# Mutational analysis of a minibinder against a Hyphomonadaceae peroxidase

The binder covers a mostly helical surface of a peroxidase from Hyphomonadaceae, where aliphatic and aromatic side chains lie among acidic and basic ones and adjoining loops complete the site. The binder is a helical miniprotein of 65 residues. All structures and outcomes described here are computed, and none has been measured.

Target sequence: MSVYPSLPPRASLEDLFRHFPTGVAPLMQLHDELLRSDGPLSVGERELIAAYVSVLNACEYCFGAHRTMAIAFGVDPDLIDALVKDFDAAPVEPKMRALLSYAAKVTRRESILPSDMRAILDTGGTEEMAHITLMTASLYNLMNRVVDGAGLSAKLSYETPDSTELQRKRESNYTNWGRRAGFLPPA

Starting binder sequence: SPEARRRSIDIPVWFMVAKLVRDGASDEQVREAFREFEREYRDDPDFDLESAKEAARQGIKIGRR

This is the structural model for those sequences.
């Protein structure tokens, strides 16, 4: 339940950002730069990192949103759901496993060691991939706190979205979402 | 799919338990929350008690960090 008296009891992130827009515009621009720009990890891989950080922080709101985005960009729903159940048993490719393990240490605030980078490099990963993972994980630690700190909730389904919904997700970005939802000014 | 419908029950269990543990719930409070969940869902054809228990165990692990 939202803790803000001026918001509905079951407020969404859109409700929060429409009512309190401070900091939201650069936050959406950062989402687009990290999660939608061209880079060494696919959009699906970056959305998977965001979903996994949300698992680690027990943020179901963000998990559901980024699970759906990861699926829209080609990630197997069964893989994502396996990460919730048992990370060690989940059928994650070695490179992505090393990156997700790094994101987990970042999220848990564990000491980062040279062996963490070596594990990534040994799978054929790169420092650039590690950097994007670090930035994405840090962003979703911020976002999990925003959602949880406001007491936001969502009604979630873990059924695969229909093809129309998936196509809409693929054709959008975070700034455009903010404009359509009314929490960012028009272009 | 039947697996997706079962996950729509188990994933919420995982998050419910993880949040309770993160927020300092006692073992008794977690067990009571799970029993209440079980009572609500025991007649749902997609509910599987052992998979829900496993989801709860994994939720406890995450919530304790």
């Amino acid at each position: 339940m939202s803790v803000y008296p001026s918001l509905p009891p079951r407020a969404s992130l859109e409700d929060l950002f429409r009512h309190f827009p401070t900091g939201v515009a650069p936050l959406m621009q950062l989402h687009d730069e990290l999660l939608r720009s061209d880079g060494p990890l696919s959009v699906g891989e970056r959305e998977l990192i965001a979903a996994y950080v949300s698992v680690l922080n027990a943020c179901e709101y963000c998990f559901g949103a980024h699970r759906t985005m990861a699926i829209a960009f080609g990630v197997d729903p069964d893989l994502i759901d396996a990460l919730v159940k048992d990370f060690d048993a989940a059928p994650v490719e070695p490179k992505m496993r090393a990156l997700l393990s790094y994101a987990a240490k970042v999220t848990r605030r564990e000491s980062i060691l040279p062996s963490d980078m070596r594990a990534i490099l040994d799978t054929g990963g790169t420092e650039e991939m590690a950097h994007i993972t670090l930035m994405t994980a840090s962003l979703y630690n911020l976002m999990n706190r925003v959602v949880d700190g406001a007491g936001l909730s969502a009604k979630l389904s873990y059924e695969t979205p229909d093809s129309t919904e998936l196509q809409r997700k693929r054709e959008s970005n975070y700034t455009n979402w903010g404009r359509r939802a009314g929490f960012l000014p028009p272009a | 799919s039947p697996e997706a419908r079962r996950r729509s029950i188990d994933i919420p269990v995982w998050f419910m338990v993880a949040k309770l543990v993160r927020d300092g719930a006692s073992d008794e409070q977690v067990r009571e929350a799970f029993r209440e969940f079980e009572r609500e869902y025991r007649d749902d054809p997609d509910f599987d008690l052992e998979s829900a228990k496993e989801a709860a165990r994994q939720g406890i692990k995450i919530g304790r960090r």

In the starting model, the binder meets the target mainly through helix 1, with contacts from Arg7, Ser8, Ile11, Pro12, Trp14, Phe15 and Arg22. Gln58, in binder helix 3, rests against target Lys85. Each variant is made from, and compared with, the best design so far, termed the incumbent.

## 1. Arg35→Glu

For Arg35→Glu, predicted affinity is essentially unaltered. Position 35 lies in binder helix 2, and neither arginine nor glutamate makes a lasting contact with the target, which probably explains why a charge reversal is tolerated. The starting design remains the incumbent.

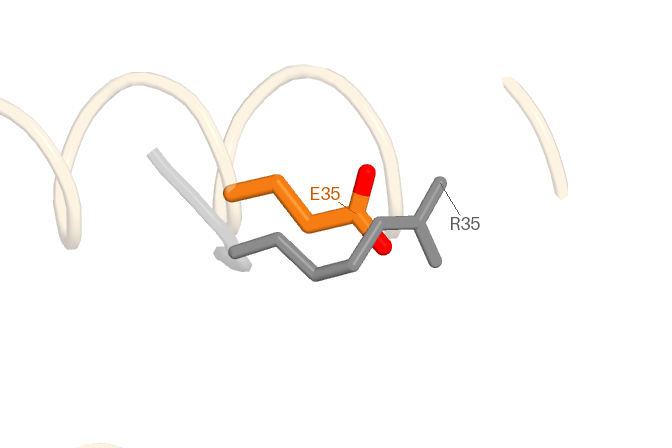
Binder Arg35→Glu, with the old side chain in gray and the new in orange; target residues, blue in the close-ups, are here too distant to be drawn. The close-ups each come from a single predicted structure, whose polar contacts are dashed; the discussion ignores those that don't recur across predictions.

## 2. Ser1→Thr and Phe15→Ala

Taken together, Ser1→Thr and Phe15→Ala appear to disfavor binding in the model. Binder Phe15 sits against target Val55, Ala58, Cys59, Glu60 and Phe63, whereas alanine reaches only Glu60. At the binder's N terminus, Thr1 gains a backbone hydrogen bond to target Glu159. Contacts also shift along helix 1, where Ser8 and Pro12 lose their interactions with target Tyr158 and Arg7 moves against it.

Removing a phenyl ring from a largely nonpolar patch is a plausible cause, although this variant does not separate the two mutations. Neither is kept.

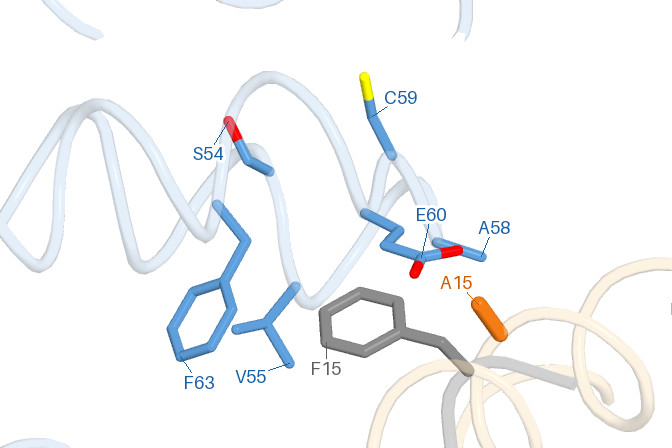
Binder Phe15→Ala with target Ser54, Val55, Ala58, Cys59, Glu60 and Phe63.

## 3. Trp14→Gly and Phe15→Tyr

With Trp14→Gly and Phe15→Tyr, binding is expected to decrease relative to the incumbent. Binder Trp14 covers target Val55 and Val84 and donates a hydrogen bond to the Val84 backbone. Glycine retains none of this, while Tyr15 touches the same target residues as Phe15.

The contacts point toward position 14, where glycine uncovers the valines and may also destabilize the helix, but a cost from the tyrosine hydroxyl cannot be excluded. The pair is discarded.

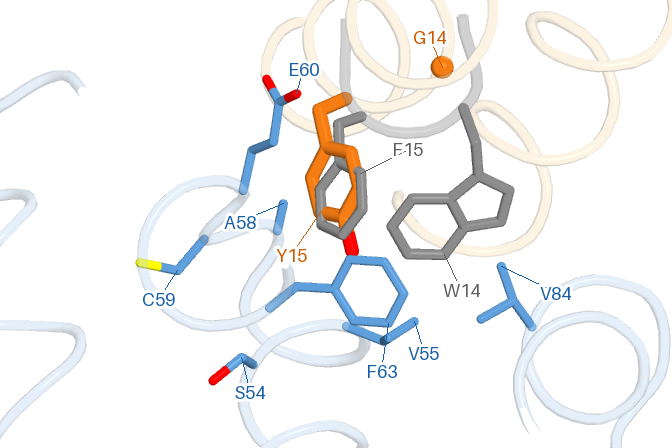
Binder Trp14→Gly and Phe15→Tyr with target residues including Val55, Ala58, Phe63 and Val84.

## 4. Phe15→Ile

Grafting Phe15→Ile onto the incumbent loosens its predicted grip on the target. Like alanine, isoleucine keeps contact only with target Glu60, and the neighboring binder Trp14 loses its hydrogen bond to target Val84.

This single mutation suggests that hydrophobicity is not sufficient at position 15. A shorter, β-branched side chain seems unable to span the surface that a flat ring covers. Phe15 stays.

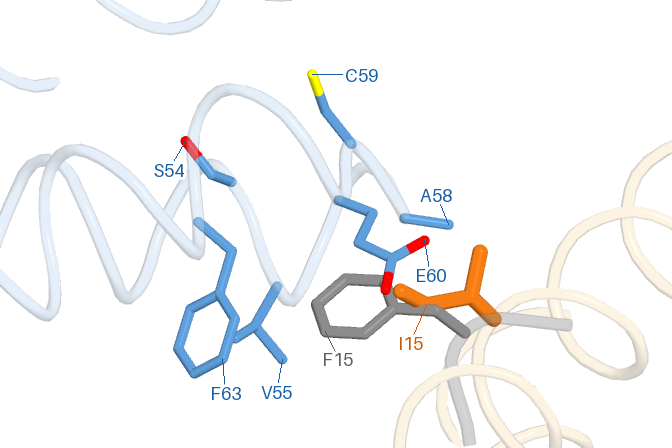
Binder Phe15→Ile beside target Ser54, Val55, Ala58, Cys59, Glu60 and Phe63.

## 5. Arg5→His

For Arg5→His, computed affinity is about the same as the incumbent's. Arg5, early in binder helix 1, only grazes target Glu159, whereas histidine forms a hydrogen bond with it. A peripheral hydrogen bond competes with water and may be worth no more than the loose charge attraction it replaces. The mutation is not carried forward.

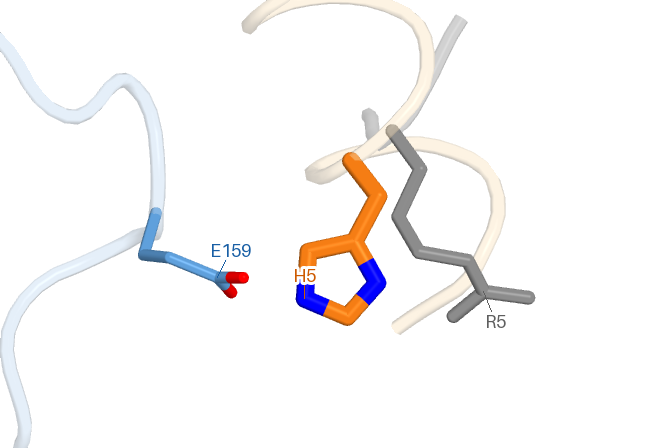
Binder Arg5→His with target Glu159.

## 6. Trp14→Phe

Taken on its own, Trp14→Phe is predicted to favor binding. Phenylalanine preserves the packing against target Val55 and Val84 but lacks the indole NH that bonds to the Val84 backbone. The hydrogen bond from binder Ser8 to the backbone of target Tyr158 also disappears.

The contacts alone do not explain the gain. One possibility is that the smaller, wholly nonpolar ring settles more easily against the valines. This variant becomes the incumbent.

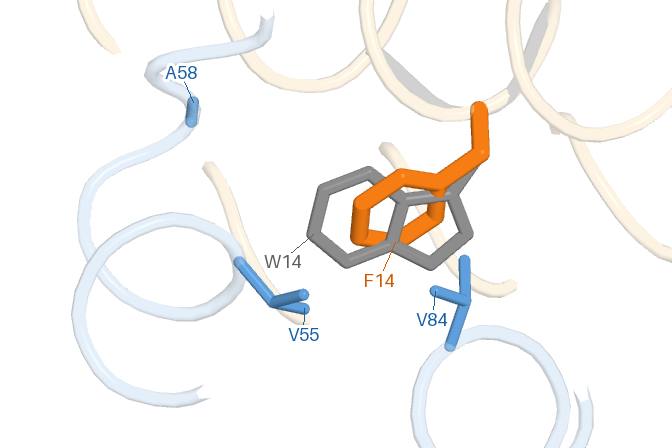
Binder Trp14→Phe with target Val55, Ala58 and Val84.

## 7. Arg7→His and Phe15→Asn

Once Arg7→His and Phe15→Asn are introduced, binding is expected to fall sharply. In the incumbent, binder Arg7 forms salt bridges with target Asp78 and Asp81. The variant cannot be placed reliably on the target, so its contacts are unknown.

Histidine is shorter than arginine and mostly neutral, and asparagine puts a small polar amide where a nonpolar ring lay. Either could contribute, and neither is retained.

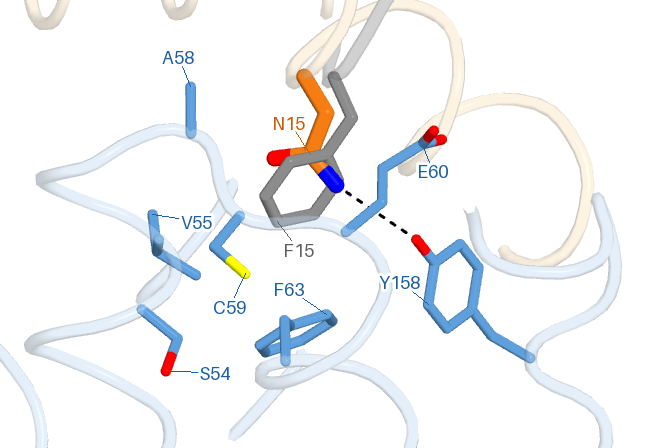
Binder Phe15→Asn with target residues including Val55, Ala58, Phe63 and Tyr158.

## 8. Phe15→Trp

Placing Phe15→Trp in the incumbent greatly weakens its modelled hold on the target. Tryptophan keeps every partner of Phe15 and also reaches target Tyr158. Binder Lys19 gains a salt bridge with target Glu60 and binder Arg22 a hydrogen bond to the target Ala58 backbone, while binder Ile11 loses the contact it makes with target Phe63 in the incumbent.

These changes do not readily account for so large a loss. The bulkier indole may disturb the seating of helix 1, in which case the extra contacts mask a poorer fit. The incumbent stands.

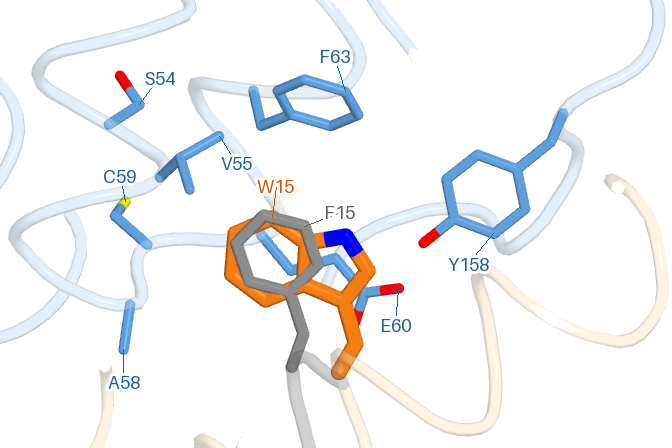
Binder Phe15→Trp with target residues including Ala58, Glu60, Phe63 and Tyr158.

## 9. Arg7→Trp and Phe14→Trp

For Arg7→Trp with Phe14→Trp, predicted affinity is severely compromised. Binder Trp7 lies against target Asp81 and Lys85 but cannot replace the salt bridges to Asp78 and Asp81. Binder Trp14 recovers its hydrogen bond to target Val84, and Ile62 in binder helix 3 parts from target Leu56.

The mutation at position 14 reverses the favorable step of variant 6. The size of the drop suggests that losing the charge pairing at position 7 adds a further cost, although Arg7→Trp is not tested alone. Both mutations are rejected.

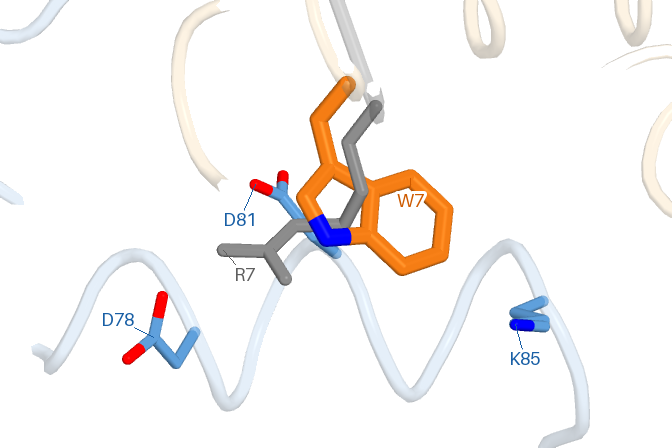
Binder Arg7→Trp with target Asp78, Asp81 and Lys85.

## 10. Phe15→Val

By itself, Phe15→Val appears strongly to disfavor binding in the prediction. No dependable bound arrangement emerges, so new contacts cannot be assigned. Valine is β-branched like isoleucine and smaller still, and it presumably leaves much of the patch around target Val55 and Phe63 uncovered. That one mutation unsettles the whole modelled complex suggests that binder Phe15 is an anchor, and it remains in place.

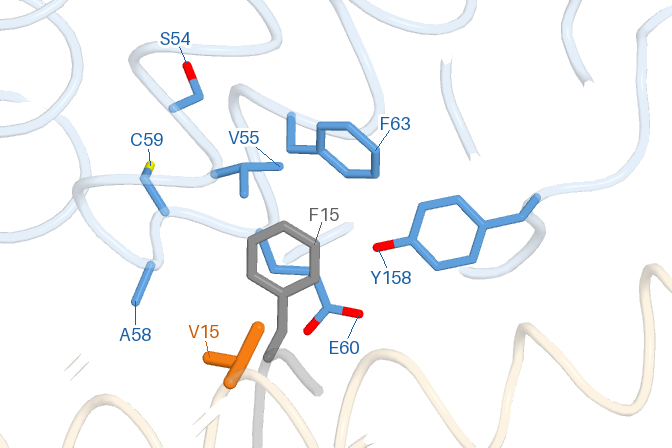
Binder Phe15→Val with target Ser54, Val55, Ala58, Cys59, Glu60, Phe63 and Tyr158.

## 11. Arg7→Tyr and Phe15→Val

When Arg7→Tyr accompanies Phe15→Val, binding is expected to drop far below that of the incumbent. The binder's position is again uncertain. Tyrosine offers no positive charge to target Asp78 and Asp81, but Phe15→Val already produces a large loss alone. The variant therefore shows only that tyrosine at binder position 7 does not rescue it, and the pair is dropped.

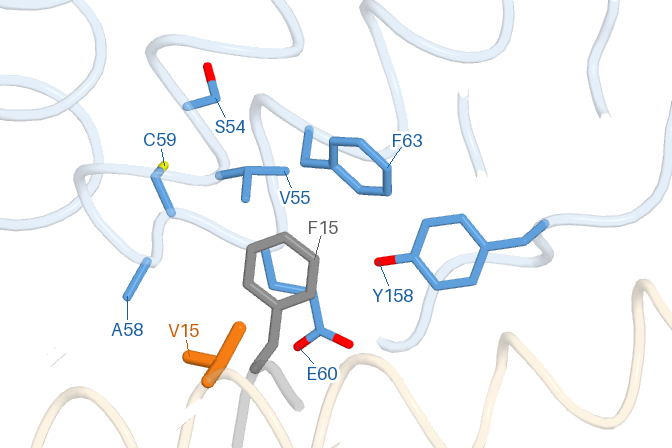
Binder Phe15→Val in variant 11, with target residues including Val55, Cys59, Glu60 and Phe63.

## 12. Phe15→Asn and Lys19→Glu

Grafting Phe15→Asn and Lys19→Glu onto the incumbent greatly loosens its predicted grip. Binder Lys19, a helical turn beyond Phe15, only brushes target Ala58 in the incumbent, and the variant yields no trustworthy pose for comparison.

The result resembles variant 7, which shares Asn15, and is consistent with loss of the aromatic anchor. Glutamate might also be repelled by target Glu60, but the effects cannot be separated. Neither mutation is adopted.

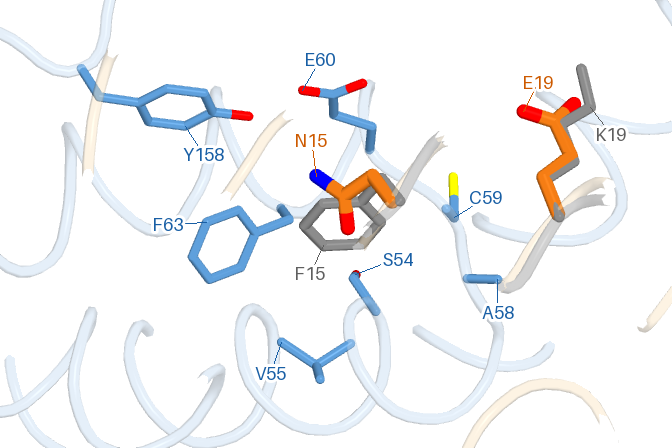
Binder Phe15→Asn and Lys19→Glu, laid onto the incumbent's pose, with target residues including Val55, Ala58, Glu60 and Phe63.

## 13. Phe14→Tyr and Arg22→Tyr

For Phe14→Tyr with Arg22→Tyr, computed affinity is compromised. Binder Tyr14 still lies on target Val55 and Val84 and adds a hydrogen bond to the Val55 backbone. Farther along helix 1, Arg22 forms a salt bridge with target Asp148 and a hydrogen bond to the target Asn57 backbone, whereas Tyr22 has no persistent partner.

Loss of these polar interactions is a likely explanation, though burying a hydroxyl beside the valines could also carry a cost. The incumbent keeps Phe14 and Arg22.

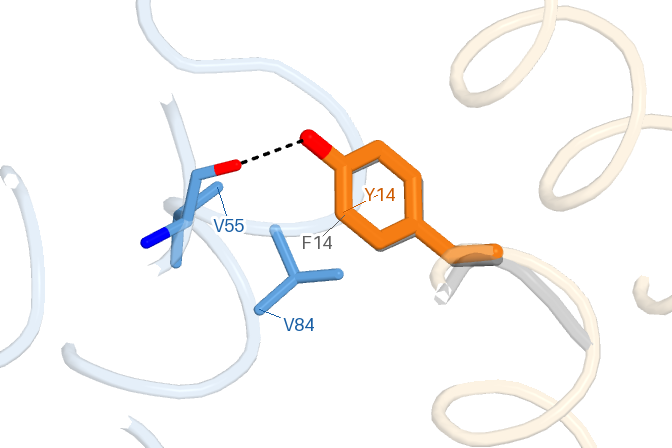
Binder Phe14→Tyr with target Val55 and Val84.

## 14. Lys19→Tyr

Taken on its own, Lys19→Tyr is predicted to disfavor binding. Lysine makes glancing contact with target Ala58, and tyrosine makes no stable contact. Elsewhere, target Lys85 gains a salt bridge with binder Asp10 and a hydrogen bond with binder Ser51, while binder Ile11 leaves target Phe63.

The contacts give no clear reason for the decline. Lysine may supply a longer-range attraction to target Glu60, which it can reach in variant 8. Lys19 is retained.

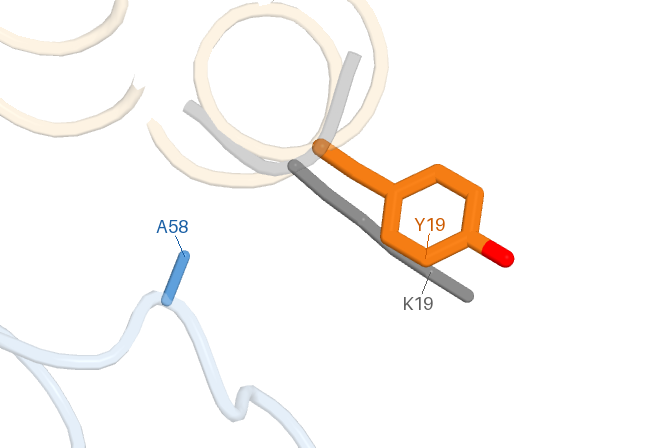
Binder Lys19→Tyr with target Ala58.

## 15. Ser8→Ala and Glu40→Lys

With Ser8→Ala and Glu40→Lys, binding is expected to increase relative to the incumbent. Binder Ser8 lightly touches target Tyr158 and Glu159, and alanine keeps only the slight contact with Tyr158. Position 40, in binder helix 2, does not engage the target with either side chain. Binder Asp10 gains a salt bridge with target Lys85 and binder Ile11 loses target Phe63, but both shifts also occur in variant 14 and so cannot by themselves explain the gain.

Alanine may stabilize helix 1 at little cost, since the serine hydrogen bond is already absent, and Lys40 may improve the overall charge balance. Neither effect is isolated. Both mutations are carried forward.

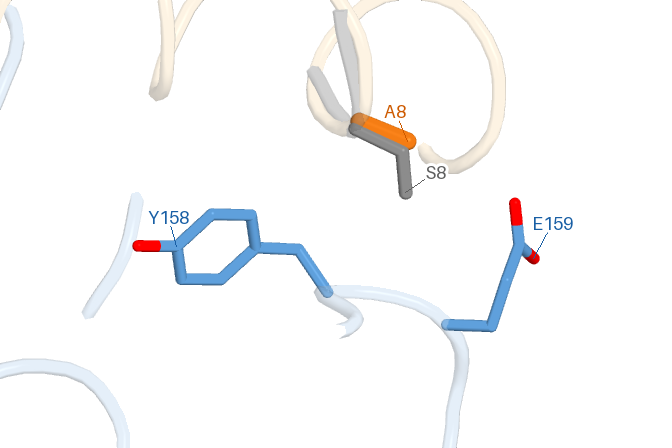
Binder Ser8→Ala with target Tyr158 and Glu159.

## The final design and the target's preferences

The best design overall is variant 15, which carries Ser8→Ala, Trp14→Phe and Glu40→Lys. It is predicted to bind far better than the starting design, and its interface is modelled with confidence.

Final binder sequence: SPEARRRAIDIPVFFMVAKLVRDGASDEQVREAFREFERKYRDDPDFDLESAKEAARQGIKIGRR

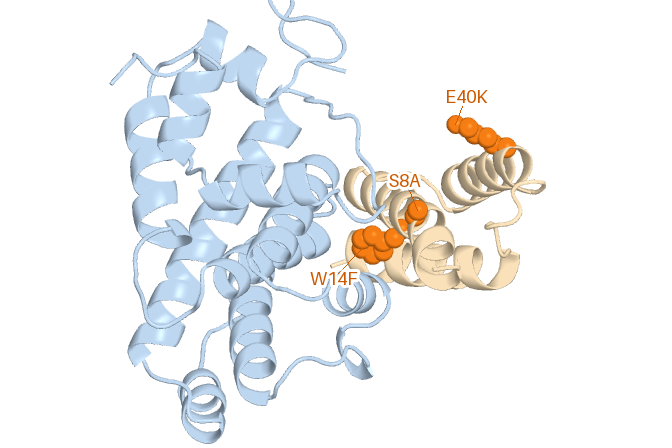
The final complex, with the target in pale blue, the binder in pale orange and the side chains from Ser8→Ala, Trp14→Phe and Glu40→Lys as orange spheres.

The predictions favor a binder helix with adjacent phenyl rings at its center. Phe15 covers target Val55, Ala58, Cys59, Glu60 and Phe63, and every variant that replaces it fares worse. Phe14 covers target Val55 and Val84, where it is preferred to tryptophan.

On either side of this core, the favored designs keep long, positively charged side chains: binder Arg7 for target Asp78 and Asp81, and binder Arg22 for target Asp148 and the Asn57 backbone. Evidence for both comes only from paired mutations. Lysine is preferred to tyrosine at binder position 19, and Ala8 and Lys40 are favored as a pair. Supporting contacts, untested by mutation, join binder Ile11 and Pro12 to target Tyr158, binder Asp10, Ser51 and Gln58 to target Lys85, and binder Ile62 and Arg65 to target Leu56 and Arg108, respectively.

The predictions argue against small, β-branched, polar or oversized residues at binder position 15 and, less directly, against removing the ring at 14 or the charges at 7 and 22. On this surface, they favor rings of the appropriate size, flanked by complementary charges, over added bulk or extra hydrogen bonds.